User: What surface does this minibinder cover on its target, an EthD family reductase from Alphaproteobacteria?

Target: MAVAQLLVYSNPAAGKEAEYNRWYDEQHIPDLLKIPGVVAAQRFTTDGGEWSYVTVYELDTADQAMVMEGIQSRVDTPAMVMSDAIDLETVKMVFCAAASPRQSR

Starting binder: QKKKKKKKKRKFLFLFVIRIHYMASQIEELMRKIKKASEGGDPEEEAKLQKKLKKMIKEFIKLKKAFKKALKKQ

Predicted starting complex, target first:
């Protein structure tokens, strides 16, 4: 049951979109799913603007500090292999806490 | 040697990105606490939190400038 989300907006580095998508799908998301608190992930394309992609990570904790520490301790190590195919300059991370009960049909 | 230096430089930049976004979130949380203290009529608490906010914003601006500088060098 997700109580929060982490949204990561990003772009491929110029000319590296295929490499970026392959790395994201095959390496990055699996690494993120091993972090305590991260329970699901899905990538989306956007309709344009500043970012071509957004990843939604579902979290089973609202403890942002715990999740961010998990990322920080792993980034660019064997536990979370990073790539030059992602454009660091435009990365945006947004932590979202539930504002309302889940509504569904 | 070149791969080790490039990878260490990349890790440093990723850590910068994480710190920037975490600090932005802490500033948002602090602003919500200030609003709550103001609405609750607690001027001593509000003043204390405002002082903390000013310090945190100053540090955040320094951090963003350092990141942009690191991107140009790297």
């Amino acid at each position: 049951m997700a109580v929060a989300q982490l949204l990561v907006y990003s772009n491929p580095a110029a000319g590296k979109e295929a490499e970026y998508n392959r790395w994201y799908d095959e390496q990055h998301i699996p690494d993120l799913l091993k972090i305590p608190g991260v329970v699901a992930a899905q990538r989306f394309t956007t309709d344009g603007g500043e970012w071509s992609y957004v990843t939604v990570y579902e979290l089973d904790t609202a403890d942002q500090a715990m999740v961010m520490e998990g990322i920080q301790s792993r980034v660019d190590t064997p536990a979370m292999v990073m790539s030059d195919a992602i454009d660091l300059e435009t990365v945006k991370m947004v932590f979202c806490a539930a504002a309302s009960p889940r509504q569904s049909r | 040697q070149k791969k080790k230096k490039k990878k260490k430089k990349r890790k440093f930049l990723f850590l910068f990105v994480i710190r920037i976004h975490y600090m932005a979130s802490q500033i948002e949380e602090l602003m919500r606490k200030i609003k709550k203290a103001s609405e609750g009529g607690d001027p001593e608490e509000e003043a204390k939190l405002q002082k903390k906010l000013k310090k945190m914003i100053k540090e955040f601006i320094k951090l963003k400038k350092a990141f942009k500088k690191a991107l140009k060098k790297q």

Advisor: It covers a helix running through target Gln64, Met68 and Gln72, a loop region from Val75 to Leu88, and a strand around Met93. The binder's first helix makes most of the contacts, while its second touches target Glu89. All structures and outcomes here are computed, with no experimental confirmation. Each candidate is compared with the parent, the best design so far.

User: Is the candidate with binder mutations K11R and F14W predicted to bind more strongly?

Advisor: Yes, far more strongly, and it becomes the parent. Trp14 keeps the phenylalanine's contacts with target Val75, Met82, Ile86 and Leu88 and also reaches Val91. Arg11 adds a hydrogen bond to the target's Val75 backbone and packs against Thr77. The larger ring plausibly fills this hydrophobic patch better, though either mutation could be responsible.

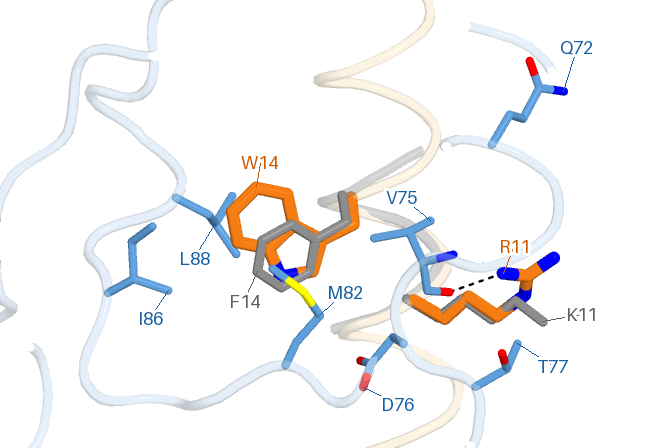
K11R and F14W near target Val75, Asp76, Met82 and Leu88, with old side chains gray, new ones orange and target residues blue. Throughout, dashed lines are the polar contacts of just the one model drawn; some don't hold up in repeat predictions, and the text doesn't count them.

User: What's the binding outcome of R10G, H21K and L71P?

Advisor: A predicted reduction. Glycine gives up binder Arg10's salt bridges to target Asp76 and Asp84. Lys21 hydrogen-bonds to the target backbone at Glu89 and Val91, but no longer at Met93. Pro71 loses touch with target Glu89, and proline may also disturb the binder's second helix.

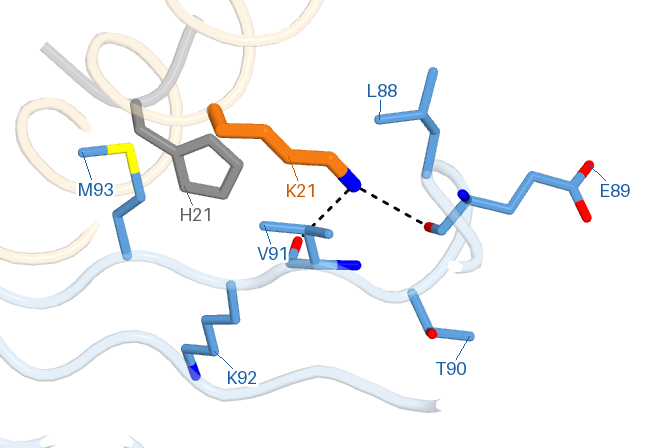
H21K beside target Glu89, Val91, Lys92 and Met93.

User: I'm worried L13R and W14Y might wreck binding. Should I be?

Advisor: Yes, binding is predicted to worsen. Arg13 still lies against target Leu88, but Tyr14 lacks the tryptophan's contacts with target Ile86 and Val91. A smaller, more polar ring may cover that patch less well, and the new charge beside a leucine could also contribute.

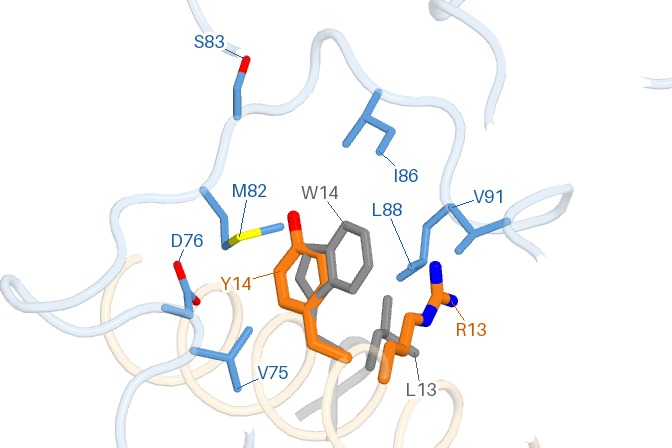
L13R and W14Y near target Val75, Ile86, Leu88 and Val91.

User: Might the candidate with R10W and L13A be expected to bind more poorly?

Advisor: Yes, much more poorly. Trp10 rests on target Leu88, abandoning the arginine's salt bridges and its hydrogen bond to the Met82 backbone. Ala13 still touches target Leu88, with less hydrophobic surface to offer. The two changes may compound each other.

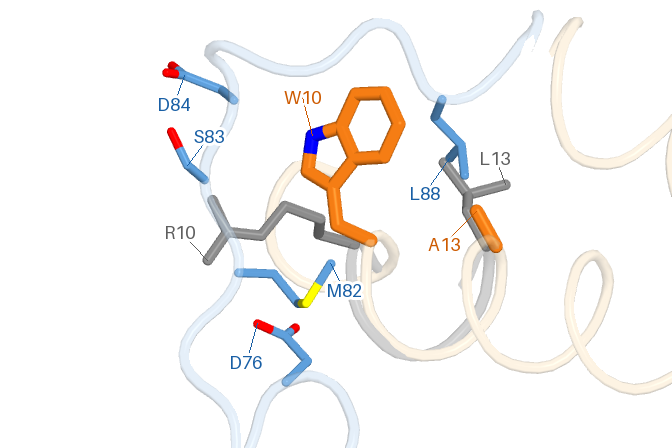
R10W and L13A near target Asp76, Asp84 and Leu88.

User: Are H21M and F67Q predicted to strengthen binding?

Advisor: No, binding looks weaker. Met21 lies along target Val91, Lys92 and Met93, but its side chain cannot replace the histidine's hydrogen bonds to that backbone. On the binder's second helix, Gln67 loses the contact that phenylalanine makes with target Leu88 in the parent. Either loss could matter.

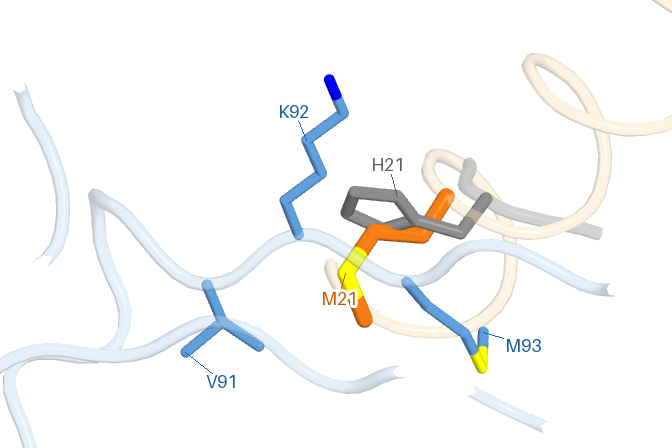
H21M against target Val91, Lys92 and Met93.

User: What happens to binding with R10F, V17A and H21I?

Advisor: No meaningful shift is predicted. Phe10 only grazes target Asp76, Ala17 touches target Leu88 instead of Val91, and Ile21 packs against target Val91 and Met93 without the histidine's hydrogen bonds. New bonds form from binder Arg11 to the target's Gln72 backbone and from binder Tyr22 to target Gln64, but the contacts don't clearly explain why so much change is tolerated.

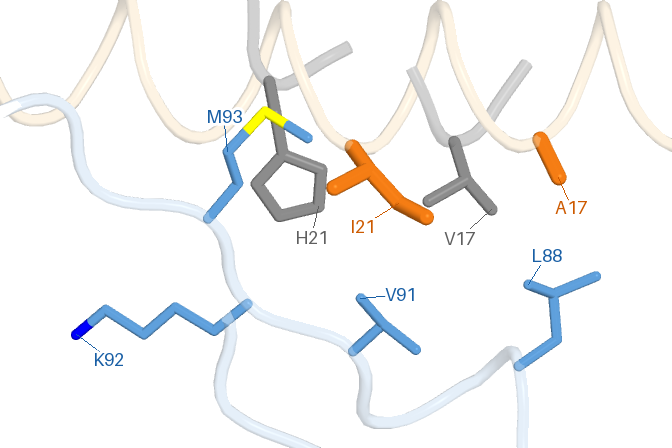
V17A and H21I near target Leu88, Val91 and Met93.

User: Should I worry that L15W and H21L might wreck binding?

Advisor: Yes, a large drop is predicted. Trp15 stays against target Gln72 and adds a backbone hydrogen bond, while Leu21 keeps only packing contacts with the strand. Binder Val17 also loses target Val91. Since the candidate with Ile21 holds level, lost hydrogen bonds at 21 seem an incomplete explanation, and the bulk at 15 may contribute.

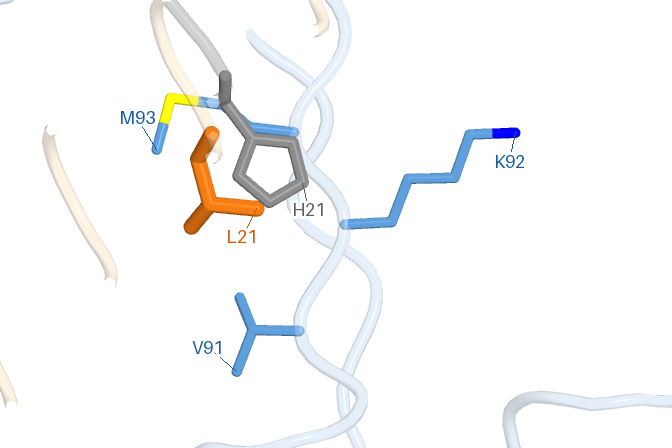
H21L alongside target Val91, Lys92 and Met93.

User: Might H21E, S25N and K69E be expected to make binding poorer?

Advisor: No, this candidate should bind better, and it becomes the parent, retaining K11R and F14W. Asn25 trades the serine's hydrogen bond with target Gln64 for bonds to the backbone of Met93 and Phe95, and packs against Phe95. Glu21 keeps the bond to target Met93 and the contact with Lys92, whose charge may suit it. Glu69 makes no lasting target contact. An amide can both donate and accept hydrogen bonds, a good match for exposed strand backbone, but no candidate isolates Asn25's effect.

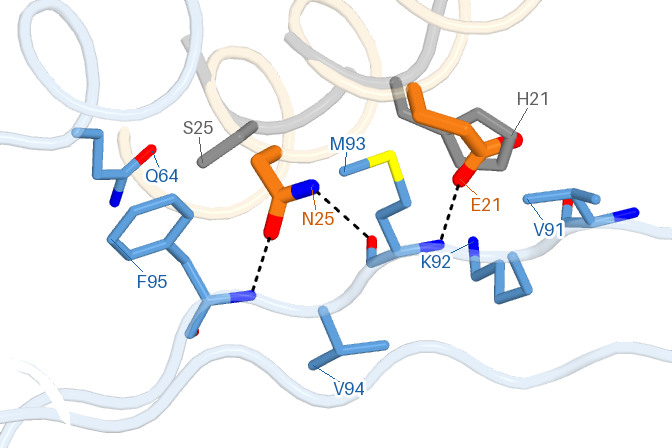
H21E and S25N near target Gln64, Lys92, Met93 and Phe95.

User: Is the candidate with R10Y, W14V and E29T predicted to bind more strongly?

Advisor: No, far more weakly. Val14 touches only target Val75 and Leu88, probably leaving much of the hydrophobic patch unfilled. Tyr10 hydrogen-bonds to the target's Ser83 backbone but cannot form salt bridges. Thr29, like the glutamate before it, just brushes target Gln64.

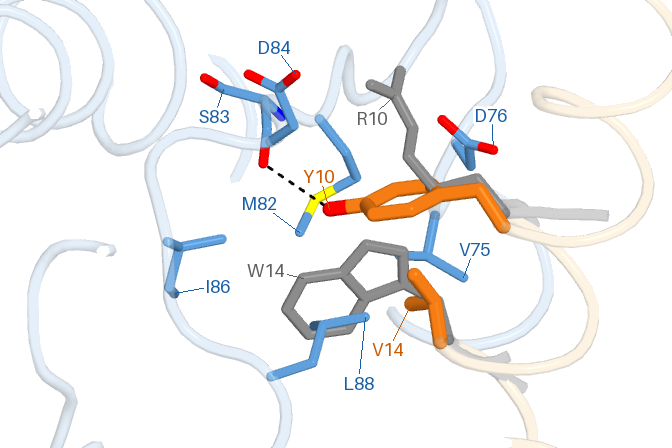
R10Y and W14V near target Val75, Asp76, Met82, Asp84 and Leu88.

User: What's the binding outcome of R10F with E21T?

Advisor: A large predicted reduction. Phe10 swaps the salt bridges for packing against target Met82, Ser83, Asp84 and Leu88. Thr21 touches target Met68 and Met93 but loses Lys92, and neither it nor binder Asn25 hydrogen-bonds to the Met93 backbone. R10F is tolerated in an earlier combination, so the weakened hold on the strand may matter here.

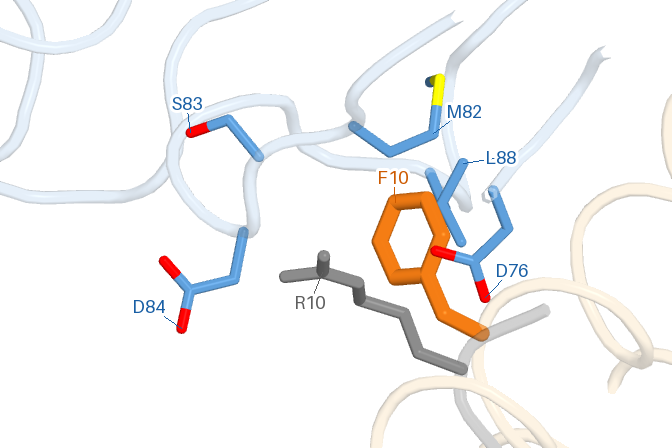
R10F near target Asp76, Met82, Asp84 and Leu88.

User: I'm worried about K3A, I18L and F67Y. Could they wreck binding?

Advisor: No, they are predicted to leave it about the same. Binder position 3 has no stable target contact either way. Leu18 keeps target Ile71 and Gln72 and adds Met68, Val75 and Met93, while Tyr67 only skims target Leu88 and Glu89. Touching more residues brings no evident advantage, so the parent stays.

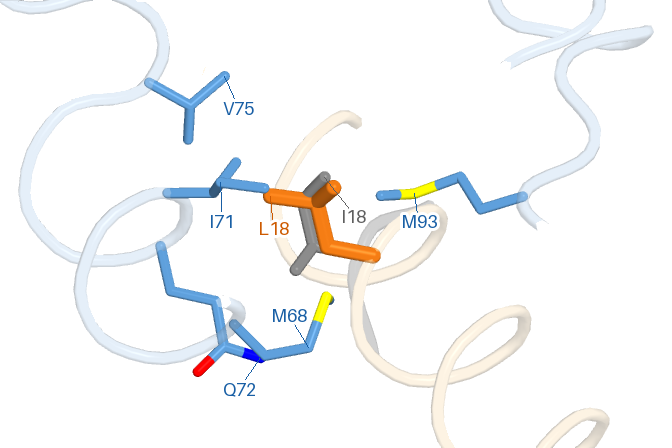
I18L among target Met68, Ile71, Gln72, Val75 and Met93.

User: Might Y22G and E29L be expected to weaken binding?

Advisor: No, binding should be similar. Binder Tyr22 covers target Gln64, Ala65 and Met68, whereas glycine scarcely reaches Met68. Leu29 gives up an already marginal contact with target Gln64. Losing a whole ring at no apparent cost suggests that this end of the target helix contributes little.

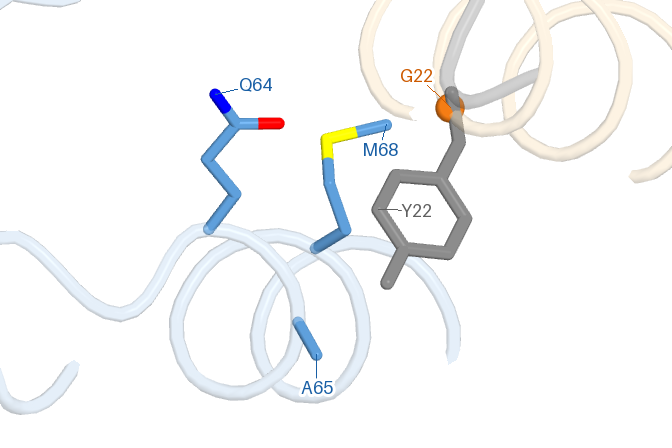
Y22G opposite target Gln64, Ala65 and Met68.

User: Is the F12I and L71K candidate predicted to bind more strongly?

Advisor: No, it appears comparable. Binder position 12 stays clear of the target, while Lys71 keeps the leucine's contact with target Glu89 and adds a salt bridge. Charge pairs at an interface's edge often gain little, because water already solvates both partners well, and that may apply here.

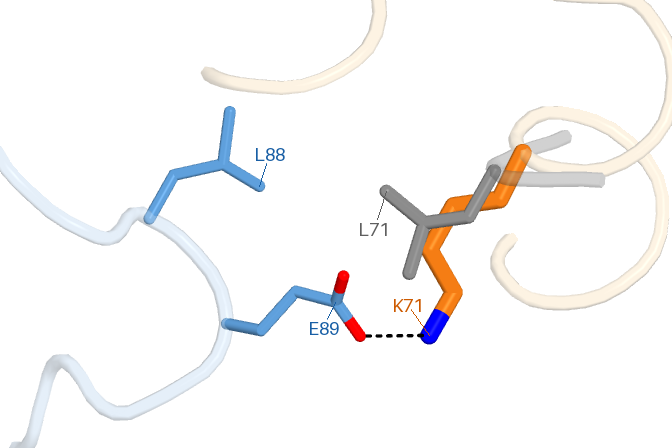
L71K beside target Leu88 and Glu89.

User: How does binding fare with R11Y, L13Y and L71A?

Advisor: It is predicted to fall sharply, and the binder adopts a different pose. Arg11's hydrogen bonds to target Gln72, Val75 and Asp76 disappear, with Tyr11 bonding to target Ser83 and Asp84 instead. Tyr13 and Ala71 lose the leucines' contacts with target Leu88 and Glu89, the former already faint. Arg11 may help set the helix's position, though all three mutations could contribute.

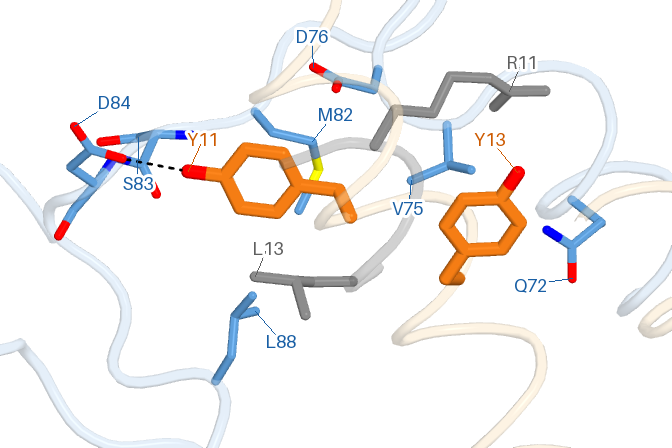
R11Y and L13Y near target Gln72, Asp76, Asp84 and Leu88.

User: Should I be worried that R10W, I18E and E29A might wreck binding?

Advisor: Yes, binding is predicted to be far worse. The pose shifts, and binder Arg11 loses target Asp76 and Thr77. Trp10 spreads across the loop without the arginine's salt bridges, and Ala29 is out of contact. Glu18 touches target Met68 instead of Ile71 and Gln72, and a charge is probably unwelcome on this largely hydrophobic face.

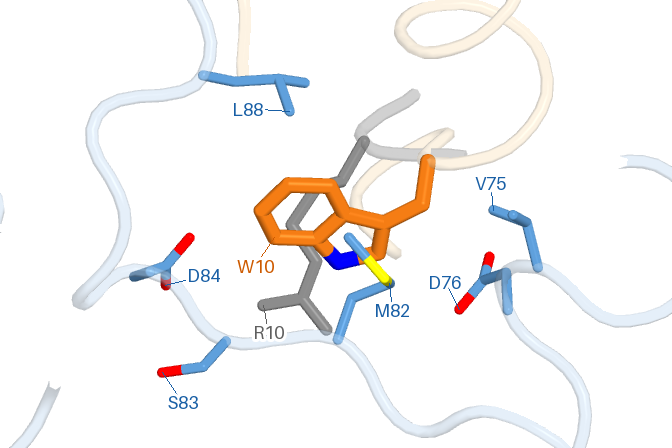
R10W near target Asp76, Met82, Asp84 and Leu88.

User: Might the candidate with R19Q and Q26E be expected to bind more poorly?

Advisor: No, it should bind about as well. Neither original side chain holds a lasting target contact. Gln19 gains a hydrogen bond to target Gln72, and Glu26 brushes target Gln64, which binder Tyr22 no longer packs against. These peripheral exchanges seem to count for little.

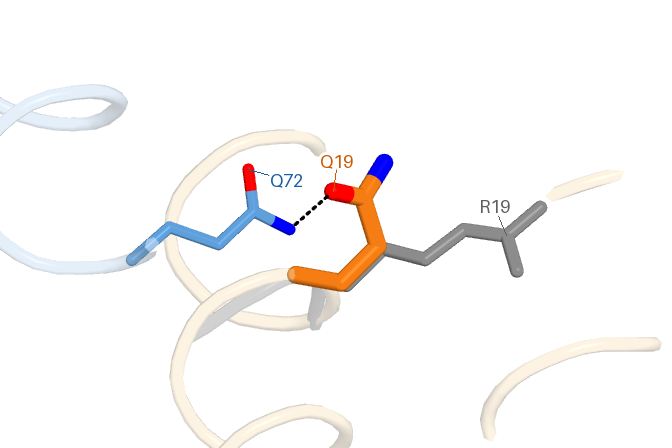
R19Q beside target Gln72.

User: Are E21F and L71H predicted to tighten binding?

Advisor: No, it appears much weaker. Phe21 packs along target Val91, Lys92 and Met93, but the hydrogen bonds to the Met93 backbone from both binder positions 21 and 25 vanish. The ring may crowd that backbone and deprive it of polar partners. His71 gains a hydrogen bond to target Glu89 and a contact with Leu88, and its own effect is unclear.

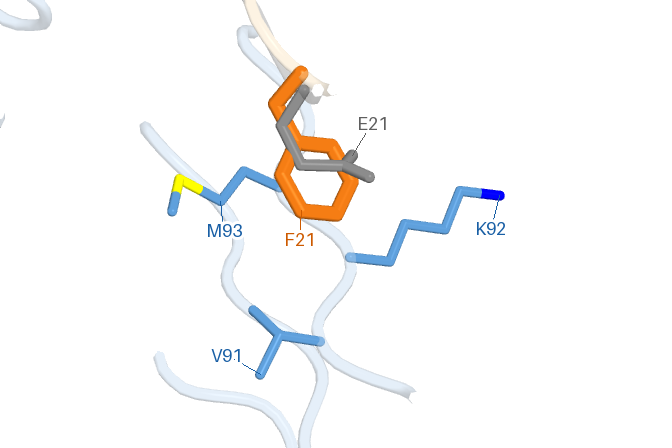
E21F against target Val91, Lys92 and Met93.

User: What's the binding outcome of K7E and L15K?

Advisor: A large predicted reduction. Lys15 leaves the leucine's partner, target Gln72, and forms a salt bridge with Asp76. Meanwhile binder Arg10 and Arg11 lose their respective salt bridge and backbone hydrogen bond to that aspartate, so the lysine may be competing with them. Glu7 loses a faint contact with target Asp76 and could also be repelled by the acidic loop.

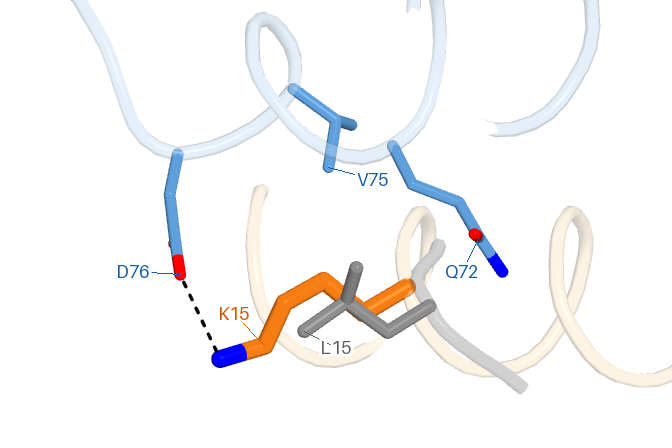
L15K near target Gln72, Val75 and Asp76.

User: I'm worried Y22F and F67V might wreck binding. Should I be?

Advisor: Yes, binding is predicted to decline. Phe22 keeps target Ala65 and Met68 but loses Gln64, and Val67 no longer reaches target Leu88. Because even glycine is tolerated at 22 in another candidate, losing the ring at 67 is the likelier cause.

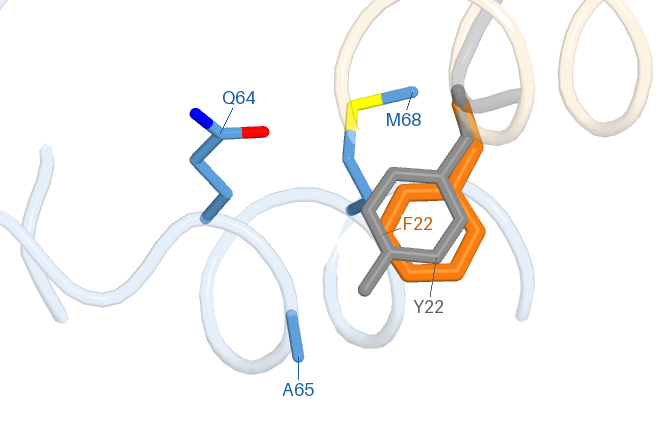
Y22F near target Gln64, Ala65 and Met68.

User: Which design comes out best overall?

Advisor: The one carrying K11R, F14W, H21E, S25N and K69E, which is predicted to bind far better than the start, with a confidently modelled interface.

Final binder: QKKKKKKKKRRFLWLFVIRIEYMANQIEELMRKIKKASEGGDPEEEAKLQKKLKKMIKEFIKLKKAFKEALKKQ

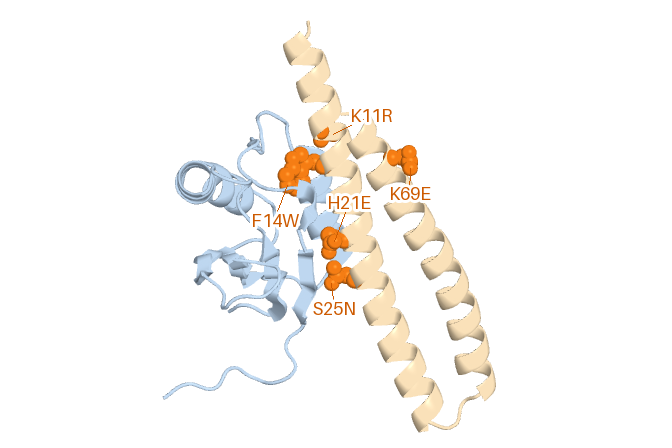
The final complex, with the target pale blue, the binder pale orange and side chains that differ from the start as orange spheres.

User: What does this target want from a binder?

Advisor: The predictions favor a hydrophobic center flanked by polar anchors, although mutations always arrive together, so individual roles are inferred. In the center, they favor tryptophan at binder position 14, over target Val75, Met82, Ile86, Leu88 and Val91. Around it, they favor leucine at 15, isoleucine or leucine at 18, and an aromatic ring at 67 near target Leu88.

On the loop side, they favor binder Arg11 bonding to the target backbone and Arg10 pairing with target Asp76 and Asp84, though one combination manages without Arg10. On the strand side, they favor binder Glu21 and Asn25, which hydrogen-bond to the target backbone at Met93 and, for Asn25, Phe95.

They disfavor shrinking binder position 14, putting a charge at 15 or 18, and most replacements at 10 and 21, especially aromatic ones. Extra polar contacts from binder positions 19 and 71 bring no predicted gain.